Engineer: The target is the bacterial Mu DNA binding I gamma subdomain domain-containing protein.

Target sequence: MAASIETRCNALEHGIKLIQGGTRADDAWSKAGKKYSISKATLYRWFQKVKGKPRKDWELLLSTNYKGSTTTAPFSEAAWTFYLKRYKEAGQPSLANAYEATLLEAGKRGWDVPSEATFRRRMNREGIARRTRYDEITLV

Starting nanobody, with each chain numbered sequentially: QVQLQESGGGLVQPGGSLRLSCAASGDISSFFFMGWYRQSPGKQRELVATIWSGGSTEHVYSVKGRFTISRENAKNAWYLQMNSLKPEDTGVYYCHALHGMYESSWGQGTQVTVSS

Backbone model:
Amino acid sequence: MAASIETRCNALEHGIKLIQGGTRADDAWSKAGKKYSISKATLYRWFQKVKGKPRKDWELLLSTNYKGSTTTAPFSEAAWTFYLKRYKEAGQPSLANAYEATLLEAGKRGWDVPSEATFRRRMNREGIARRTRYDEITLV
Amino acid sequence: QVQLQESGGGLVQPGGSLRLSCAASGDISSFFFMGWYRQSPGKQRELVATIWSGGSTEHVYSVKGRFTISRENAKNAWYLQMNSLKPEDTGVYYCHALHGMYESSWGQGTQVTVSS
Repeated sequence: MAASIETRCNALEHGIKLIQGGTRADDAWSKAGKKYSISKATLYRWFQKVKGKPRKDWELLLSTNYKGSTTTAPFSEAAWTFYLKRYKEAGQPSLANAYEATLLEAGKRGWDVPSEATFRRRMNREGIARRTRYDEITLV
Repeated sequence: QVQLQESGGGLVQPGGSLRLSCAASGDISSFFFMGWYRQSPGKQRELVATIWSGGSTEHVYSVKGRFTISRENAKNAWYLQMNSLKPEDTGVYYCHALHGMYESSWGQGTQVTVSS
């Protein structure tokens, strides 16, 4: 059962309130994780979505696709290189599969990854041909 | 390693103003939030105001409209402007920052005394 938005907010708030009350940050996240049965890695990922924002904004921020913040979002060249490599590997993965693999790798590496639409627009702009059923899409 | 140092405290008459500074030594480029706290005689330390790295601020009700938290990135510093001071504002004021997800620091405190 996936944690509700309310539970995610409560877990993050618990950690933050402990820190504001003087608990060492590492201990605070361990305590919050134990209370809500959430791993510290999961708390880290949720906190990154709300960092820099007060509690009142968190329900909205956790309900949106953080990686899909597409306007002006940074676009790591390493993520782009990985995406293209993945798409061109043997086994002919789809563009969607390449993007999913890129999101997983970005979570491990800390890469900035925009929306899948942004990747596809870049392919069109750079003239990179799509495989199969071809596409009439002309690039450059 | 980040160290924080408060300054700007002192003795002031009711209705007066003070500006507290919190200076950081070390890298605070990754800070998430900073707070000003105060500890009045015989009481527990309490949060007074928070500034988040995105620029939003929050103040507790008892100081809203009188105190303003702010930051100046170029000087690695945060401030608390305190206006219309009252005797109940007397206490030791501390700054506290979460400057990495797992790293926070407290300053040593600066005394504020509001008395005629």

Analyst: All structures and effects on binding here are computed predictions, not measurements.

Engineer: What do the binder substitutions W52Y and E58Y do in CDR2? W52 lies against target loop residues G52, K53 and P54, and E58 also meets that proline.

Analyst: Predicted binding is about unchanged, so the starting design remains the incumbent. Y52 only grazes target G52, Y58 has no lasting contact, and binder W106 leaves target G22. Those lost contacts may contribute little.

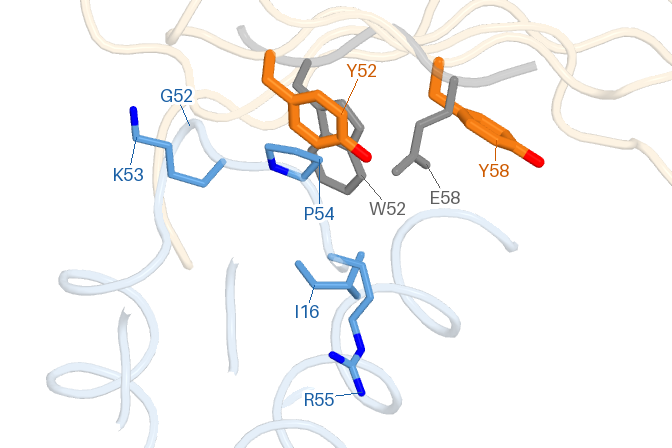
W52Y and E58Y near target G52, K53 and P54, with old side chains gray, new ones orange and target residues blue. Dashes in these pictures mark polar contacts in a single prediction; the discussion ignores those that don't recur across predictions.

Engineer: What about E58Y with S30K? In CDR1, S30 has no regular partner on the target.

Analyst: This variant is a poorer predicted binder. It cannot be placed reliably on the target, so contacts offer no explanation.

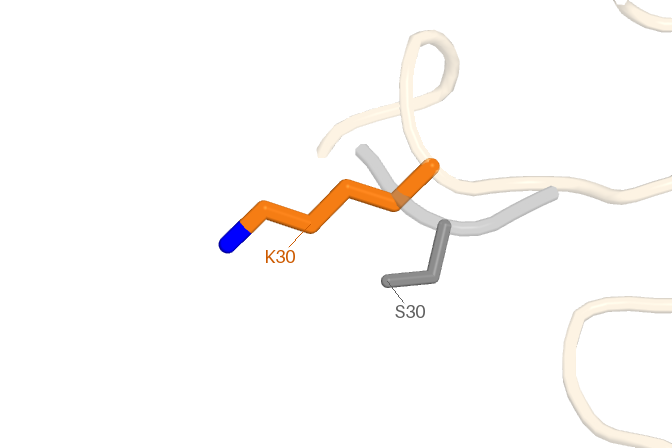
S30K, with the variant overlaid on the earlier pose.

Engineer: And F32W with S104I? F32 in CDR1 rests on target F47, while S104 in CDR3 skims target I19 and A25.

Analyst: The modelled interaction gets weaker. W32 keeps target F47 and adds K51, and I104 settles against target I19, but binder W106 loses target G22. The extra bulk may disturb the fit nearby.

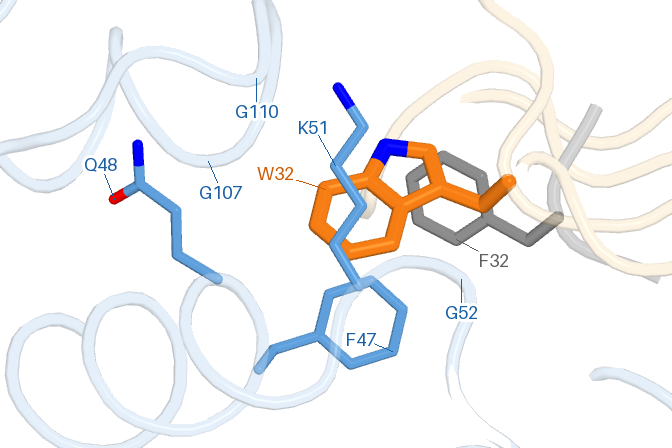
F32W beside target F47 and K51.

Engineer: How do F33N and Y102S fare? F33 in CDR1 covers target I16 and Q20, and Y102 in CDR3 meets target W29 and K40.

Analyst: They are predicted to weaken binding greatly, and no dependable pose emerges. Small polar side chains probably cannot cover the surface that the two rings bury, though neither substitution can be blamed alone.

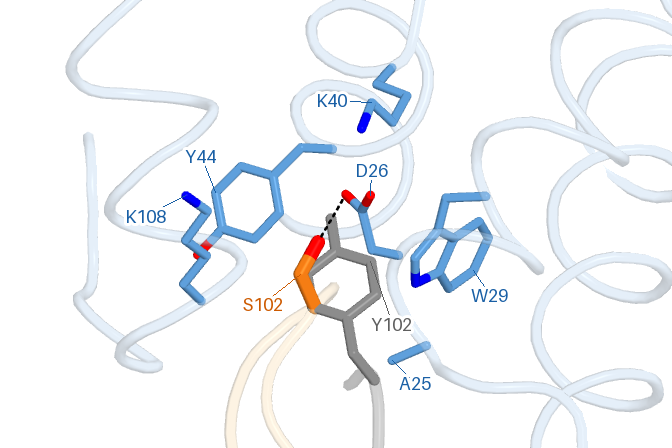
Y102S near target D26, W29 and K40.

Engineer: What happens with M34G and E58N? M34 in CDR1 makes no persistent target contact, and E58 touches target P54.

Analyst: The variant comes out behind in the prediction. Neither new residue engages the target, and binder H96 and W106 lose target I19 and G22, respectively. Position 34 usually faces the nanobody's core, so glycine may loosen the support for its loops.

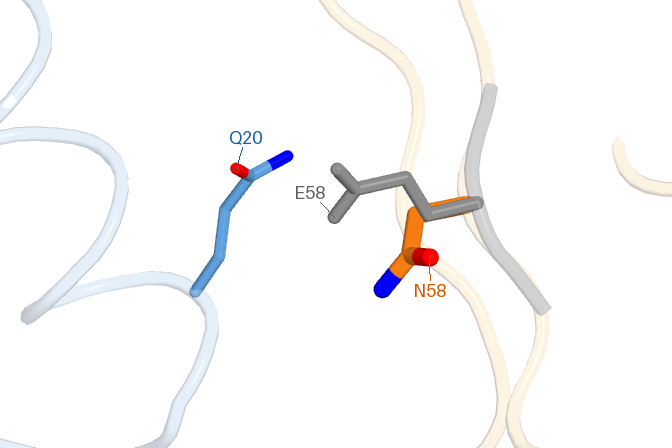
E58N and target Q20, with the old binder overlaid on the new pose.

Engineer: Take F32L with Y102M, replacing the rings that sit on target F47 and on target W29 and K40.

Analyst: The predicted effect is negative. L32 touches target F47 and K51. M102 leaves target W29 but contacts D26, K40, L104, G107 and K108, with a backbone hydrogen bond to G107. Binder W52 trades target G52 for I16. The wider reach may not compensate for losing two flat aromatic faces.

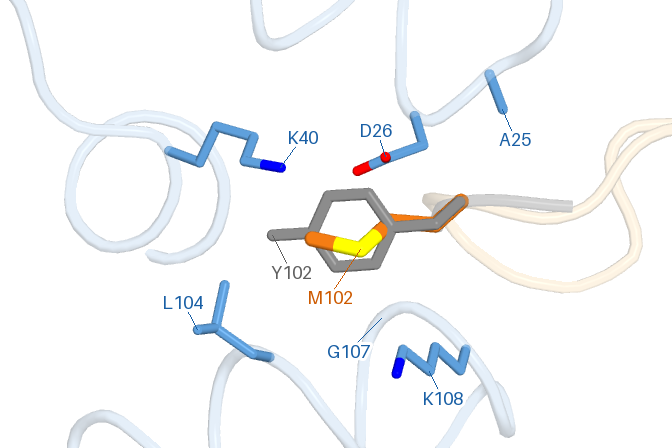
Y102M near target D26, K40 and G107, with the old binder overlaid on the new pose.

Engineer: And W52P with M101L? W52 lines the target's G52 to P54 loop. M101 in CDR3 nestles among target W29, L43, Y44 and F47, and its backbone hydrogen-bonds to W29.

Analyst: This is a far poorer predicted binder, with no trustworthy placement. Proline could distort CDR2, and branched leucine could fit the hydrophobic pocket badly, but the two effects cannot be separated.

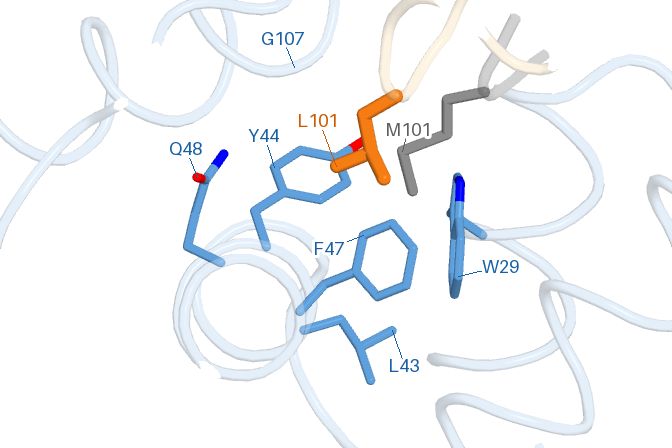
M101L among target W29, L43, Y44 and F47.

Engineer: What about E58Y with L98F? E58 borders target P54, and L98 in CDR3 leans on target I19.

Analyst: The pair is predicted to weaken binding. Y58 finds no stable partner, while F98 reaches target I19 and F47. The pose shifts: binder W52 gains target I16, but binder H96 and W106 lose target I19 and G22. A ring may be too bulky at 98.

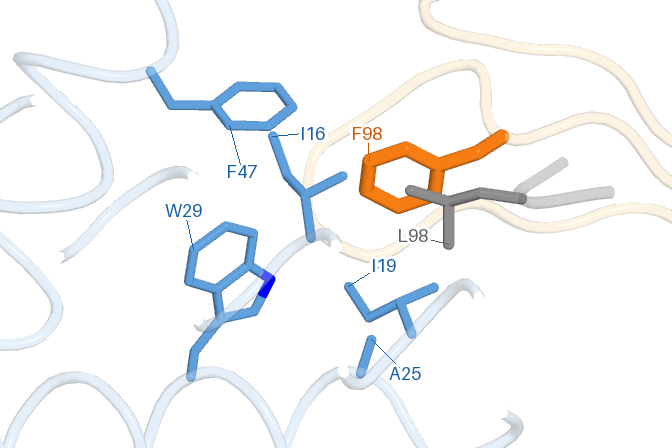
L98F beside target I19 and F47.

Engineer: Suppose that leucine on target I19 changes through L98P, alongside S53G. S53 in CDR2 just brushes target G52.

Analyst: The modelled interaction weakens. P98 hardly reaches target I19, and G53 still only brushes target G52. Binder F32 gains target I16, V50 and W58, but binder W52 and W106 lose target G52 and G22. Proline plausibly gives up useful packing and constrains CDR3.

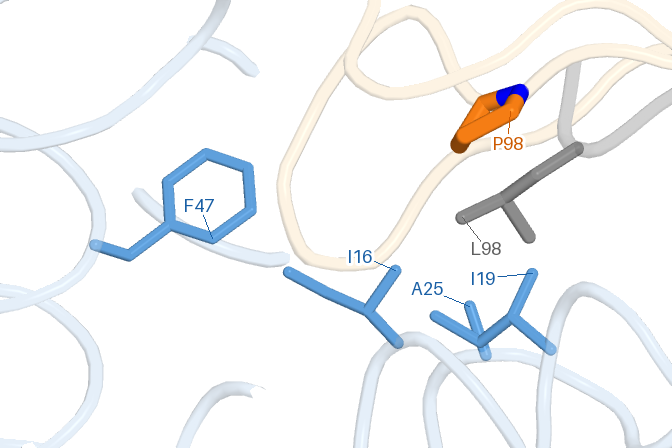
L98P near target I16, I19 and F47.

Engineer: How about M101F with Y102F? M101 occupies the target's W29, L43, Y44 and F47 pocket, with Y102 against target W29 and K40.

Analyst: This variant comes out ahead in the prediction and becomes the incumbent. F101 keeps the pocket contacts and backbone hydrogen bond, adding target G107. F102 lies against target D26, K40, L104, G107 and K108. A rigid ring probably suits the aromatic pocket, although either substitution could supply the gain.

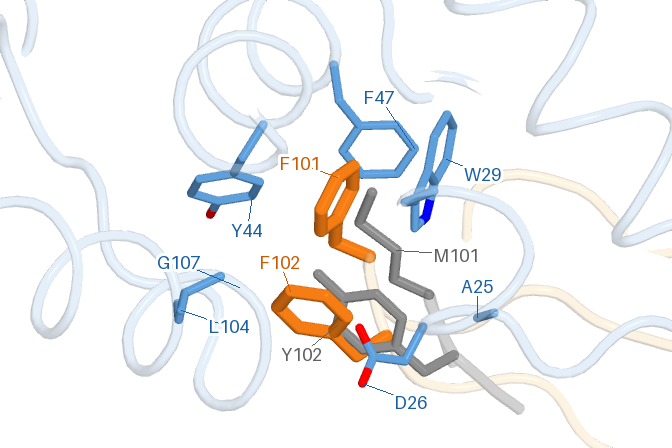
M101F and Y102F with target D26, W29, Y44, F47 and G107.

Engineer: On that background, what do S53G and S104T do? S53 has only glancing contact with target G52, as S104 does with target I19 and A25.

Analyst: They are predicted to strengthen binding, and both carry forward. G53 forms a backbone hydrogen bond with target G52, T104 keeps the same faint contacts, and binder F101 loses target G107. Glycine's flexibility may let the backbones pair, but context seems to matter, since that bond is absent alongside L98P.

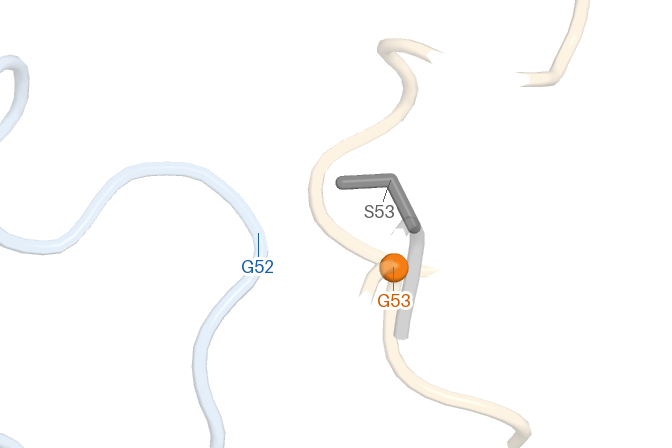
S53G beside target G52.

Engineer: And L98F with F101I? L98 now touches target I19 and F47, while F101 fills the pocket.

Analyst: The predicted effect is strongly negative. F98 adds target W29. I101 retains the backbone hydrogen bond and gains target G107, but loses target L43 and F47. Binder F32 also loses target I16 and V50, and binder W52 loses target P54. Isoleucine may be too short for the pocket, with F98 crowding its edge.

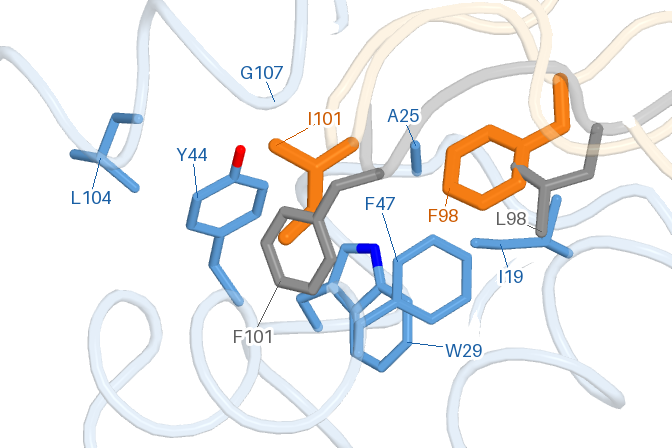
F101I and L98F near target I19, W29, Y44 and F47.

Engineer: What about F33L with W52Y? In the incumbent, F33 contacts target I16, I19 and Q20, and W52 contacts target I16, K53 and P54.

Analyst: The result is a better predicted binder and the new incumbent. L33 only skims target I16 and Q20, while Y52 lies along target G52, K53 and P54. Contacts alone do not explain the gain, though smaller side chains may ease crowding. W52Y brings no advantage in its earlier pairing with E58Y, so it cannot simply take the credit.

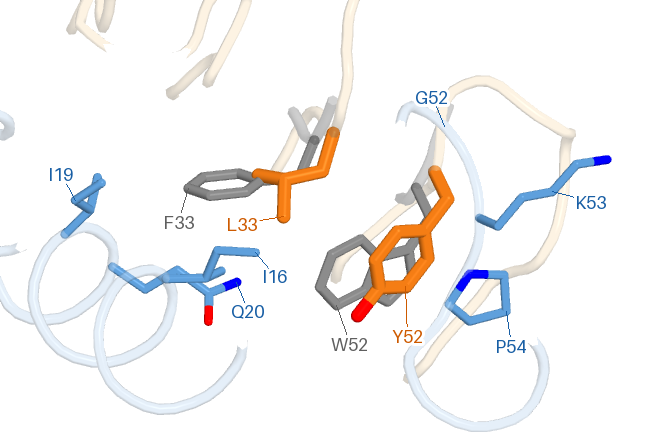
W52Y and F33L with target I16, Q20, G52, K53 and P54.

Engineer: What if F101M and F102Y restore the original CDR3 pair? F101 sits in the pocket, and F102 now meets target D26, W29, K40, G107 and K108.

Analyst: The modelled interaction gets much weaker. M101 has the same partners as F101. Y102 loses target K40 and K108, despite gaining a backbone hydrogen bond to target G107. The phenylalanines probably fit these surfaces more snugly, including the nonpolar stems of the lysines.

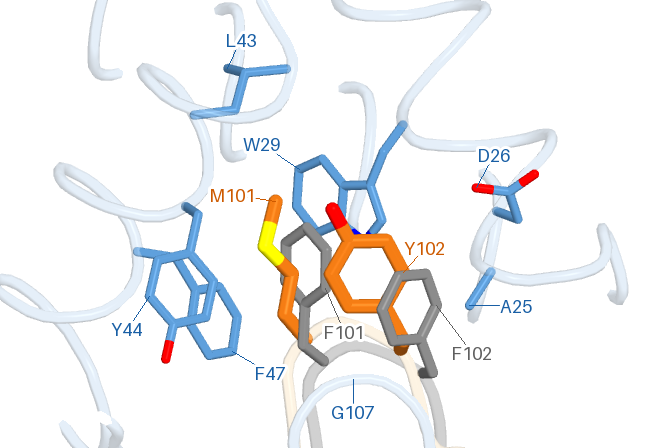
F101M and F102Y near target D26, W29, Y44, F47 and G107.

Engineer: And F101M in the pocket with Y52W, replacing the tyrosine along target G52, K53 and P54?

Analyst: That variant falls far behind in the prediction. W52 moves to target I16 and W58, while M101 again keeps the pocket contacts. Both variants containing F101M suffer large predicted losses, suggesting that methionine fills the pocket less well, though neither isolates it.

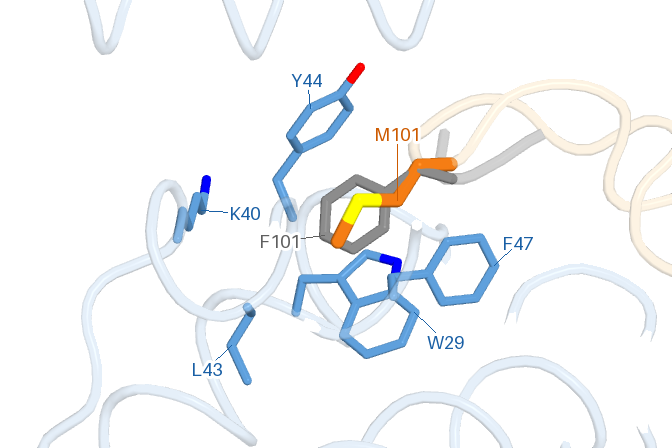
F101M among target W29, L43, Y44 and F47.

Engineer: How do S30R and L98I compare? S30 still lacks a consistent contact, and L98 rests on target I19 and F47.

Analyst: The predicted effect is positive, so both join the incumbent. R30 lightly touches target K51, and I98 retains both of leucine's partners. Binder framework residue Y37 gains a hydrogen bond to target Q20, and binder T104 closes onto target I19. Isoleucine's different branching may help its neighbours settle, but arginine could also contribute.

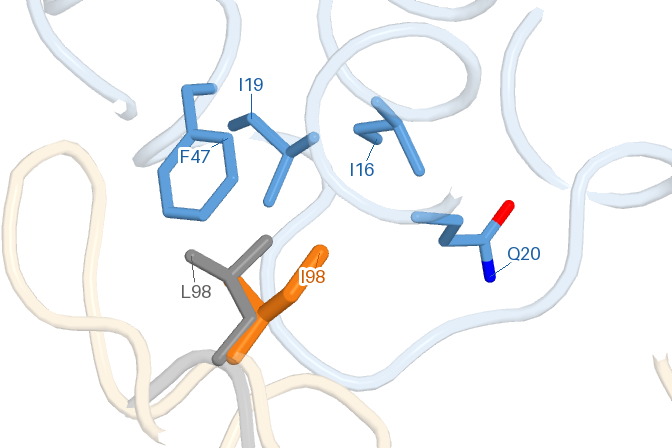
L98I near target I19, Q20 and F47.

Engineer: What about L33N with F101S? L33 grazes target I16 and Q20, while F101 contacts target W29, K40, L43, Y44 and F47.

Analyst: They are predicted to weaken binding sharply, leaving the pose uncertain. Serine probably leaves the hydrophobic pocket unfilled, and asparagine may be poorly suited to the surface around target I16.

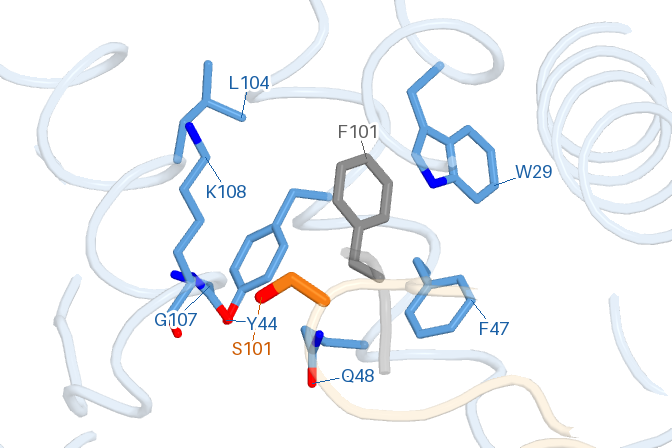
F101S near target W29, Y44 and F47, with the variant overlaid on the earlier pose.

Engineer: Which design is best overall?

Analyst: The incumbent carrying S30R, F33L, W52Y, S53G, L98I, M101F, Y102F and S104T. It is a far better predicted binder than the start, with a confidently modelled interface.

Its sequence is: QVQLQESGGGLVQPGGSLRLSCAASGDISRFFLMGWYRQSPGKQRELVATIYGGGSTEHVYSVKGRFTISRENAKNAWYLQMNSLKPEDTGVYYCHAIHGFFETSWGQGTQVTVSS

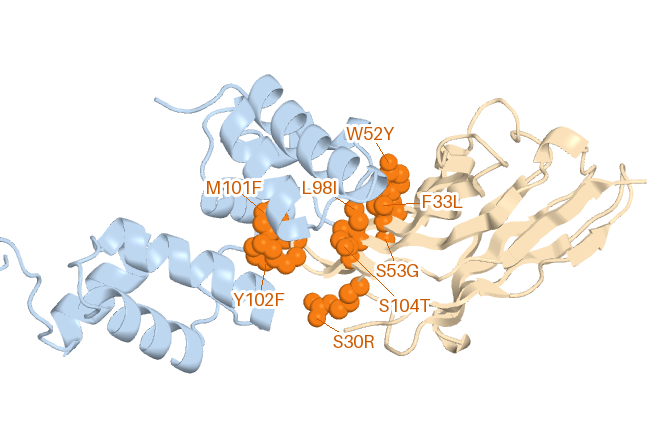
The final complex, with the target pale blue, the binder pale orange and side chains that differ from the start as orange spheres.

Engineer: What does this target want from a binder?

Analyst: The predictions favor a hydrophobic CDR3 against the target's helices. Binder F101 fills the pocket of target W29, L43, Y44 and F47, with a backbone hydrogen bond to W29. Binder F102 covers target D26, K40, L104 and G107. Position 98 suits a branched aliphatic side chain against target I19 and F47, with binder H96 and T104 also on that isoleucine.

In CDR1, they favor keeping F32, which spans target I16, F47, V50 and W58, while leucine suffices at 33. Binder Y37 hydrogen-bonds to target Q20. In CDR2, the favored combination puts Y52 along target K53 and P54, S56 on the same proline, and glycine at 53 beside G54, whose backbone bonds to target G52.

Because the substitutions come in pairs, individual warnings are tentative. Still, the predictions disfavor small polar residues at binder positions 33, 101 and 102, nonaromatic replacements for F101, proline at 52 or 98, glycine at 34, and extra ring bulk at 32 or 98.